A minibinder against an Actinobacillus Sel1 repeat protein

The starting design was a 78-residue helical minibinder that sat with its third helix against the target, a Sel1 repeat-containing protein from Actinobacillus. Structures and outcomes alike were computed rather than measured, each substitution being judged by how a predictive model rated the interface.

Target sequence: MKLTLKKTLKATMLITTAMLGLSSTALASTFDDAVKLYEQGNYQEAARIVKDYAERGYATAQYDLGLMYEKGRGVAQDYRQAAKWYQKAAEQGYSEAQFNLGGMYARGQGVAQDYRQATKWWQKAAEQGYSKAQFNLGVMYDNGLGVKKNIKTAKKWVEKACNGGVQKACDNLRSFK

Starting binder sequence: MEELIALLKRRNLTRRERREILRKMYRIASKSKDPGAREFAAFILIFFLNDDDDDDDDSSESSSEAVIAEYLKMLKSQ

Co-folded model of the target and the binder:
């Protein structure tokens, strides 16, 4: 599992420092501390920091907390909590969270299995160019899962996923002829 | 299909062995006229046979468990 805090930290750090008047050194230490602790295997303390930022509404921290609940890293594994935090990030438009939440609905992990909800969230991620969601959405249209079956729509999404580097989508594209 | 499910239940499967079993299950299910089997095939494809390779989460056994549970669910819905 790769924690995304490092990519998030640069953008969040600059905005938070400016908006709250915090010392850039203190804020950088807090984000660096979470990443460092996680890399050292100190998952509980990393989760405490990630949870603080997630509660403040930062979408990437909400996504990371969702991952930590899904994997039981720093918190006891809890698929309901994972889905809850992914949903908060997904509602803010965070495409990785939209993709993971769609997967939880498709598998019934932490939420009741619901292909309609799965395709709804994968649609949102796919519209933002998330190639894995484009592939999954294509498979859903091809089979009429959560959406009315539509082969032309399926092919269009699979083509986008292939162009975005999902090799399985490229292989699958040949079967549409 | 029952033979492939039994193979998935074996301990000490390598990732390569598991993937080969899943590919065979996908080929059988995707050619079926039964809508439940086609749903099962889509599940395998989406979660276990994409090209993003498999250095994702460690739990190869949890992958087998998820597939077996979905297969059993498919059988009960018939």
């Amino acid at each position: 599992m790769k924690l995304t805090l490092k990519k998030t930290l640069k953008a969040t750090m600059l905005i938070t420092t400016a908006m709250l008047g915090l010392s850039s050194t203190a804020l950088a230490s807090t984000f660096d501390d979470a990443v460092k602790l996680y890399e050292q295997g100190n998952y509980q303390e990393a989760a405490r920091i990630v949870k603080d930022y997630a509660e403040r509404g930062y979408a990437t921290a909400q996504y990371d907390l969702g991952l930590m609940y899904e994997k039981g890293r720093g918190v006891a594994q809890d698929y309901r909590q994972a889905a809850k935090w992914y949903q908060k990030a997904a509602e803010q438009g965070y495409s990785e969270a939209q993709f993971n939440l769609g997967g939880m609905y498709a598998r019934g992990q932490g939420v009741a299995q619901d292909y309609r909800q799965a395709t709804k969230w994968w649609q949102k991620a796919a519209e933002q160019g998330y190639s894995k969601a484009q592939f999954n959405l294509g498979v859903m249209y091809d089979n009429g899962l959560g959406v009315k079956k539509n082969i032309k729509t399926a092919k269009k999404w699979v083509e986008k996923a292939c162009n975005g580097g999902v090799q399985k989508a490229c292989d699958n594209l040949r079967s549409f002829k | 299909m029952e033979e492939l499910i039994a193979l998935l239940k074996r301990r000490n499967l390598t990732r390569r062995e598991r993937r080969e079993i899943l590919r065979k299950m996908y080929r059988i299910a995707s050619k079926s006229k039964d809508p439940g089997a086609r749903e099962f095939a889509a599940f395998i494809l989406i979660f276990f046979l994409n090209d993003d390779d498999d250095d994702d989460d460690d739990s190869s056994e949890s992958s087998s468990e998820a597939v077996i549970a979905e297969y059993l669910k498919m059988l009960k819905s018939q």

On that helix, I46 lay against target W122, N136 and V139, and F47 against target G103, A106, R107 and W122. Binder E39, F43 and L45 met target L145, R107 and F135, respectively. In the following loop, binder D52 and D58 formed salt bridges with target K132 and R73, while D51 touched target Q167 near the like-charged D171. From the fourth helix, K73 hydrogen-bonded to target Q113. Each variant was made from the best design so far, called the parent.

The first variant, I46->V, scored below the parent. The model could not place it reliably on the target, so its contacts were unknown. Valine keeps the branching of isoleucine but is one carbon smaller, and it may have fallen short of filling the space between target W122, N136 and V139.

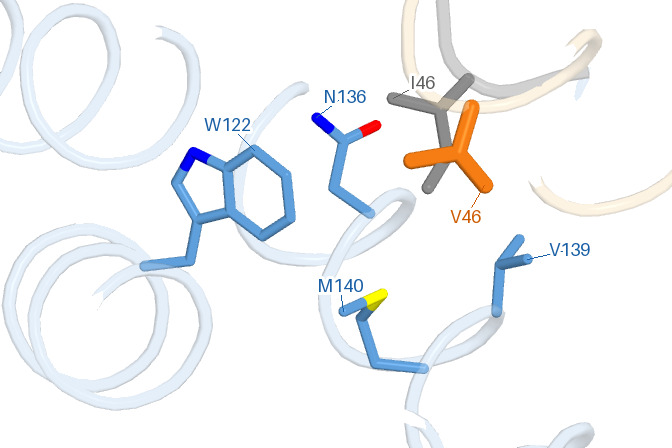
Binder I46->V beside target W122, N136, V139 and M140, with the old side chain gray, the new one orange and target residues blue. Each close-up shows one of several predicted models, with close polar atoms joined by dashes; the text goes by what most predictions agree on, which may be fewer bonds.

Combining F47->L with E70->S reduced predicted binding and left the pose uncertain. The ring of F47 had covered target G103 and A106, small residues that let a flat side chain approach a helix closely, whereas E70, on the fourth helix, had only grazed target Q113 and Y115. Loss of the ring was a plausible cause, but neither substitution was tested alone.

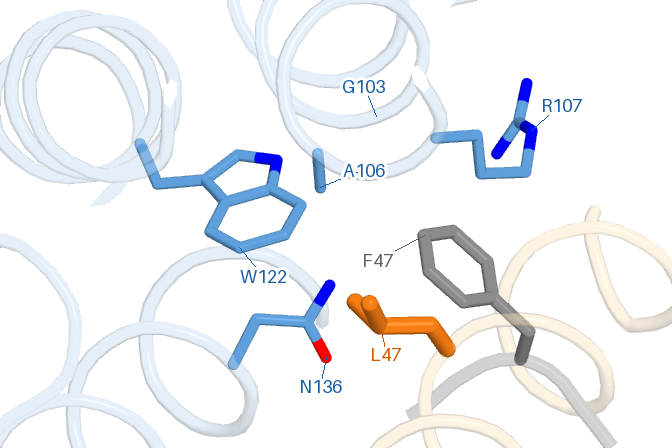
Binder F47->L with target G103, A106, R107, W122 and N136.

The predicted effect of A42->K, on the third helix, was negative. Alanine had lightly touched target V139, N143 and L145, and no dependable pose emerged with lysine. A long, positively charged side chain may have been hard to accommodate beside this partly nonpolar patch.

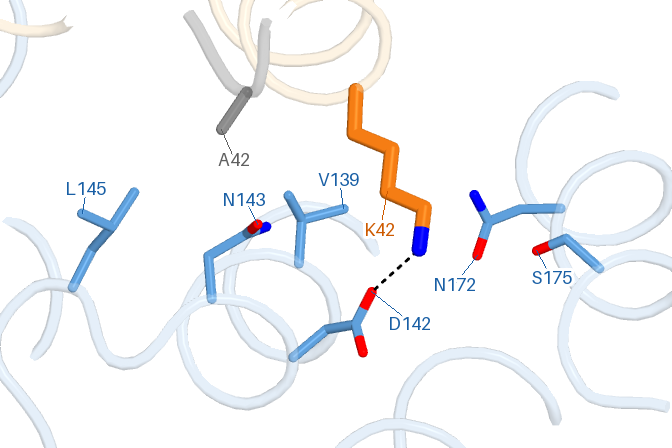
Binder A42->K near target V139, D142, N143 and L145.

E39->D gave a poorer predicted binder, again without a reliable placement. Aspartate retains the charge but has one methylene fewer, which suggested that the reach of glutamate toward target L145 mattered.

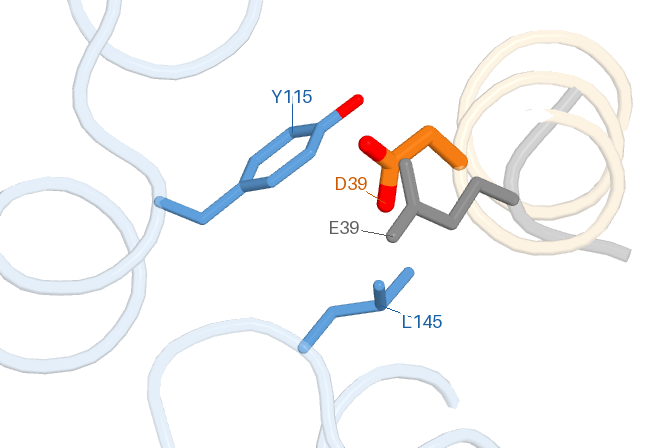
Binder E39->D with target Y115 and L145.

F47->Y was predicted to diminish binding. Its pose was unresolved, but the only chemical difference was a hydroxyl group, which may have lacked room or a hydrogen-bond partner where phenylalanine had fitted among target G103, A106, R107 and W122.

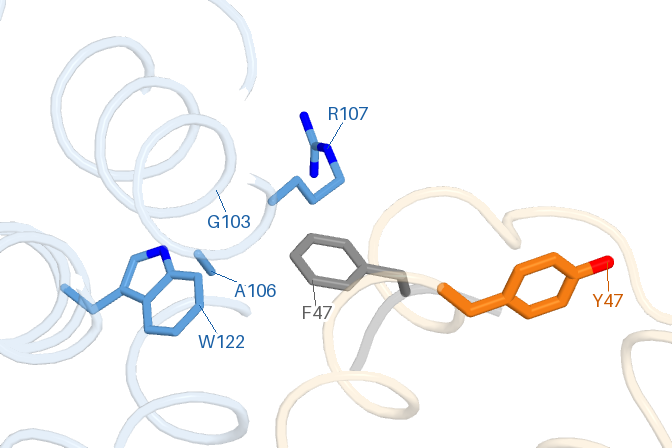
Binder F47->Y with target G103, A106, R107 and W122.

With I46->Q, predicted binding was reduced, and the binder had no well-defined position. Glutamine offers length, but it would bring a polar amide to the nonpolar surfaces of target W122 and V139, where shedding its water would probably be costly.

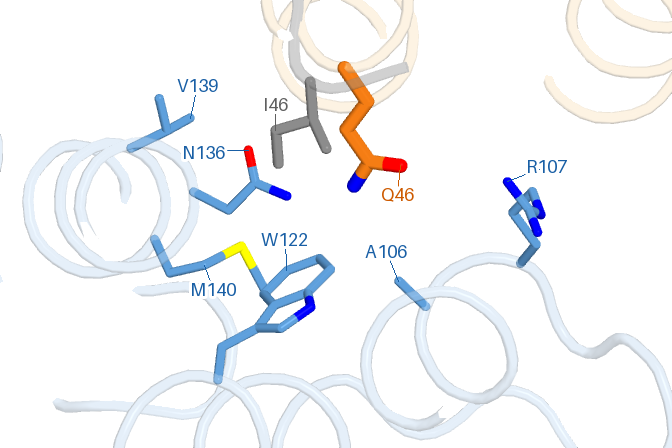
Binder I46->Q, laid onto the earlier design's pose, near target W122, N136, V139 and M140.

The variant carrying both E39->D and E70->D scored below the parent and could not be placed with confidence. Both acids were shortened, one formerly against target L145 and the other just brushing Q113 and Y115. Since E39->D had been unfavorable alone, the result revealed little about position 70.

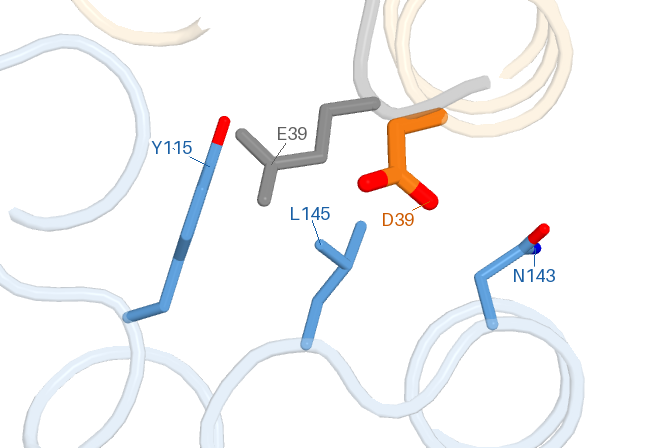
Binder E39->D with target Y115, N143 and L145.

A42->D left predicted binding essentially unchanged. Aspartate rested against target L145 more fully than alanine had, and the binder shifted. Its I46 left target W122 and gained A106, R107 and Y115, while its E39 and L45 lost target L145 and F135, respectively. Gains and losses apparently balanced, and the substitution was not kept.

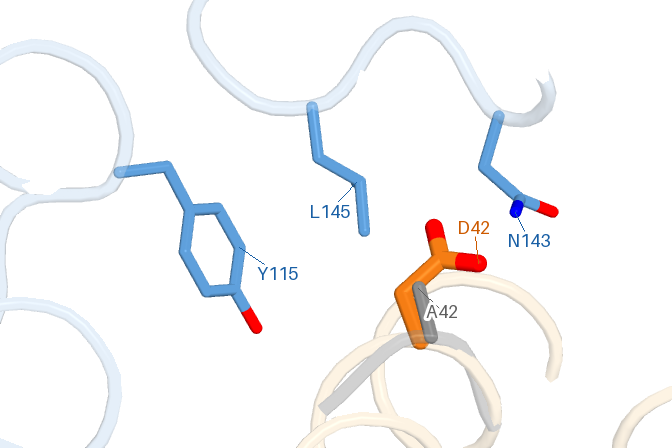
Binder A42->D with target Y115, N143 and L145, the old binder laid onto the new pose.

L45->I had a negative predicted effect and yielded no trustworthy pose. Leucine had leaned on the ring of target F135. Isoleucine is the same size but branches nearer the backbone, so side-chain shape, or leucine's greater ease in a helix, probably counted here.

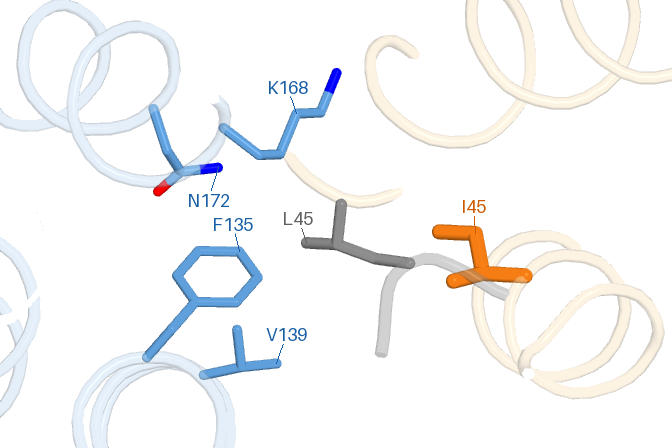
Binder L45->I, laid onto the earlier design's pose, with target F135, V139, K168 and N172.

A66->H, on the fourth helix, was predicted to boost binding, and this variant became the parent. Alanine had made no consistent contact, and histidine only skimmed target Q109. Elsewhere, binder E39 gained a hydrogen bond and close contact with target Y115, and a backbone hydrogen bond linked binder L45 to target K168. The benefit may therefore have been indirect.

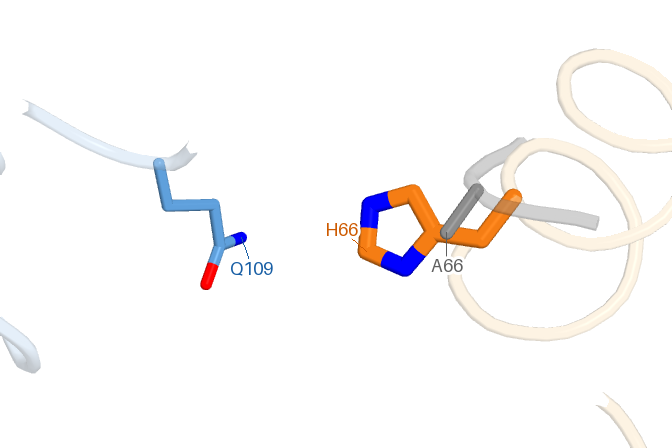
Binder A66->H with target Q109.

Repeated in the parent carrying H66, I46->V scored far below it. Isoleucine had contacted target W122, N136 and V139 and now also shared a backbone hydrogen bond with K168, whereas the valine variant had no reliable pose. Valine has the same backbone groups, so the loss again pointed to side-chain fit.

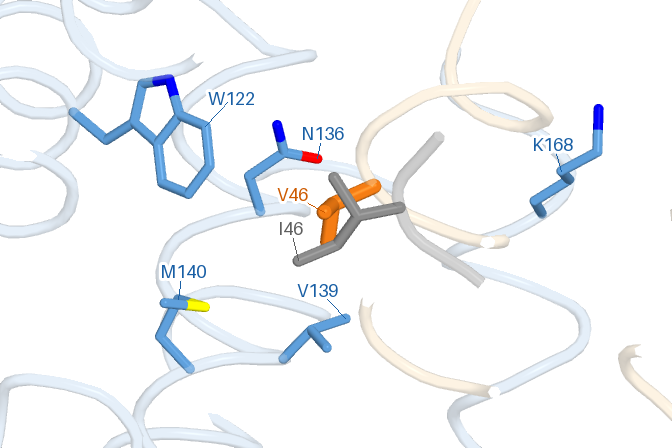
Binder I46->V with target W122, N136, V139, M140 and K168.

L49->I, in the loop after the third helix, made a poorer predicted binder. Isoleucine pressed against target K168, which leucine had scarcely reached, and the pose moved. Binder Y26 gained contacts with target K168 and N172, binder M74 reached target Q113, and binder R38 drew away from the like-charged target K149. However, binder E39 lost target L145 and binder L45 lost target F135, losses that may have outweighed the gains.

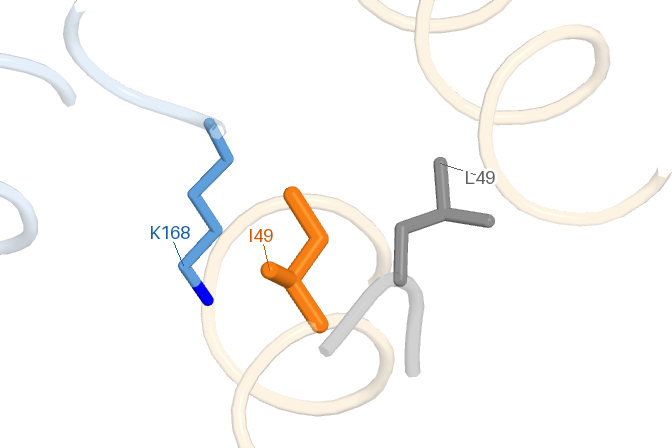
Binder L49->I with target K168.

When I46->Q was made in the same parent, predicted binding was greatly reduced. No credible pose replaced the arrangement of isoleucine against target W122, N136 and V139. A smaller residue and a polar one had now each been unfavorable in two backgrounds, suggesting a need for both bulk and nonpolar character.

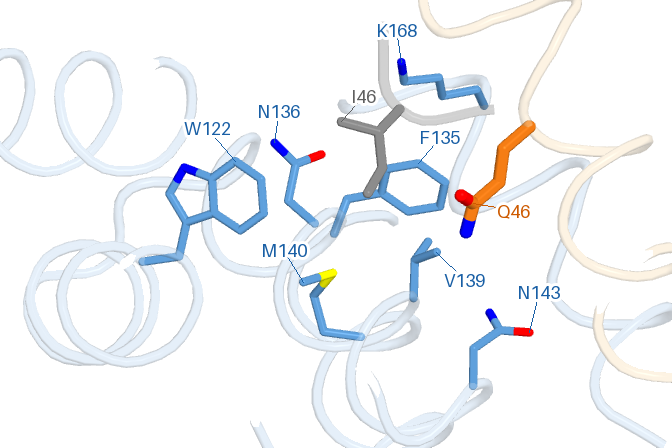
Binder I46->Q, laid onto the earlier design's pose, near target W122, N136, V139 and K168.

L49->P improved predicted binding and was carried forward. Proline made no lasting contact where leucine had grazed target K168, but the binder settled differently and engaged its second helix. There R19 formed a salt bridge with target D171, R23 met target N172 and Y26 met target V139, while binder N50 in the loop lost a hydrogen bond to target K168. Proline restricts the backbone and may have shaped the loop to favor this arrangement.

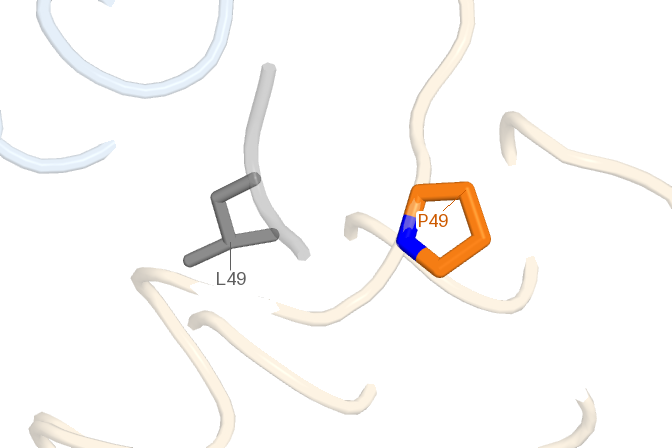
Binder L49->P, the old binder laid onto the new pose, with no target residue close enough to be drawn.

Together, N50->F and S63->T scored above the parent, and both were kept. Asparagine had contacted only target K168, whereas phenylalanine lay among target F99, K132, F135, V166 and K168, whose rings and hydrocarbon segments suit an aromatic partner. Binder D52 also regained its salt bridge with target K132. Position 63, on the fourth helix, had no steady contact before or after. The contacts made F50 the likelier contributor, although no variant isolated it.

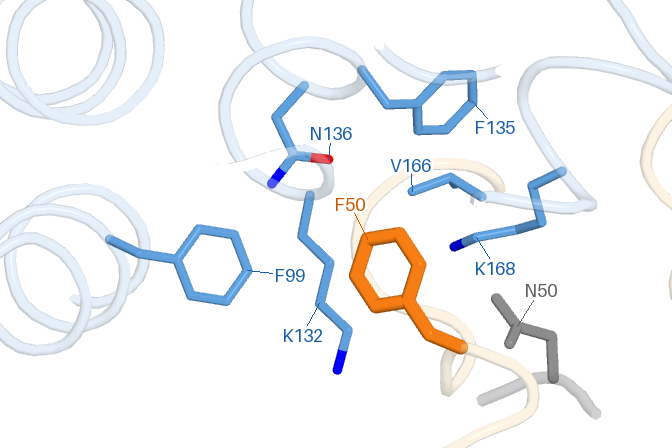
Binder N50->F with target F99, K132, F135, N136, V166 and K168.

This variant was the best overall. Carrying L49->P, N50->F, S63->T and A66->H, it scored far above the starting design, and its interface was predicted with confidence.

Final binder sequence: MEELIALLKRRNLTRRERREILRKMYRIASKSKDPGAREFAAFILIFFPFDDDDDDDDSSESTSEHVIAEYLKMLKSQ

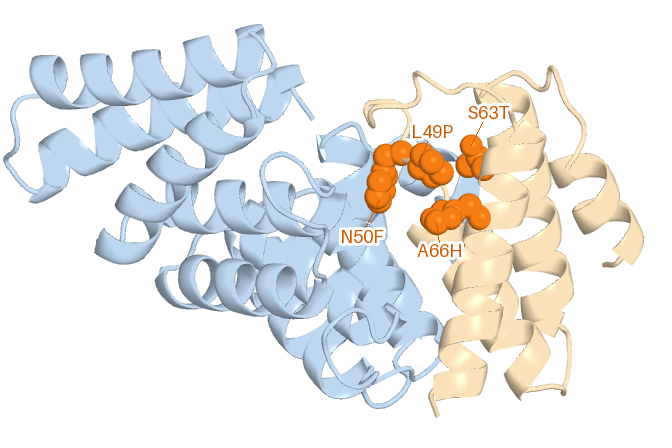
The final complex, with the target pale blue, the binder pale orange and side chains that differ from the start as orange spheres.

Against this target, the predictions favored a nonpolar binder core of closely specified shape: leucine at 45 against target F135, isoleucine at 46 against W122, N136 and V139, and phenylalanine at 47 over G103 and A106. In the adjoining loop they favored proline at 49 and, tested only alongside T63, phenylalanine at 50 beside target F99 and F135. Glutamate at 39, within reach of target Y115, and histidine at 66 were also preferred. Polar contacts ringed the final core, though most were never varied: binder R19 paired with target D171, binder D52 and D53 paired with target K132, binder Y26 hydrogen-bonded to target D142 and N143, and backbone hydrogen bonds tied binder residues 45, 46 and 48 to target K168. The predictions argued against a smaller or polar residue at 46, a hydroxyl on the ring at 47, a shorter acid at 39, lysine at 42, and isoleucine at 45 or 49.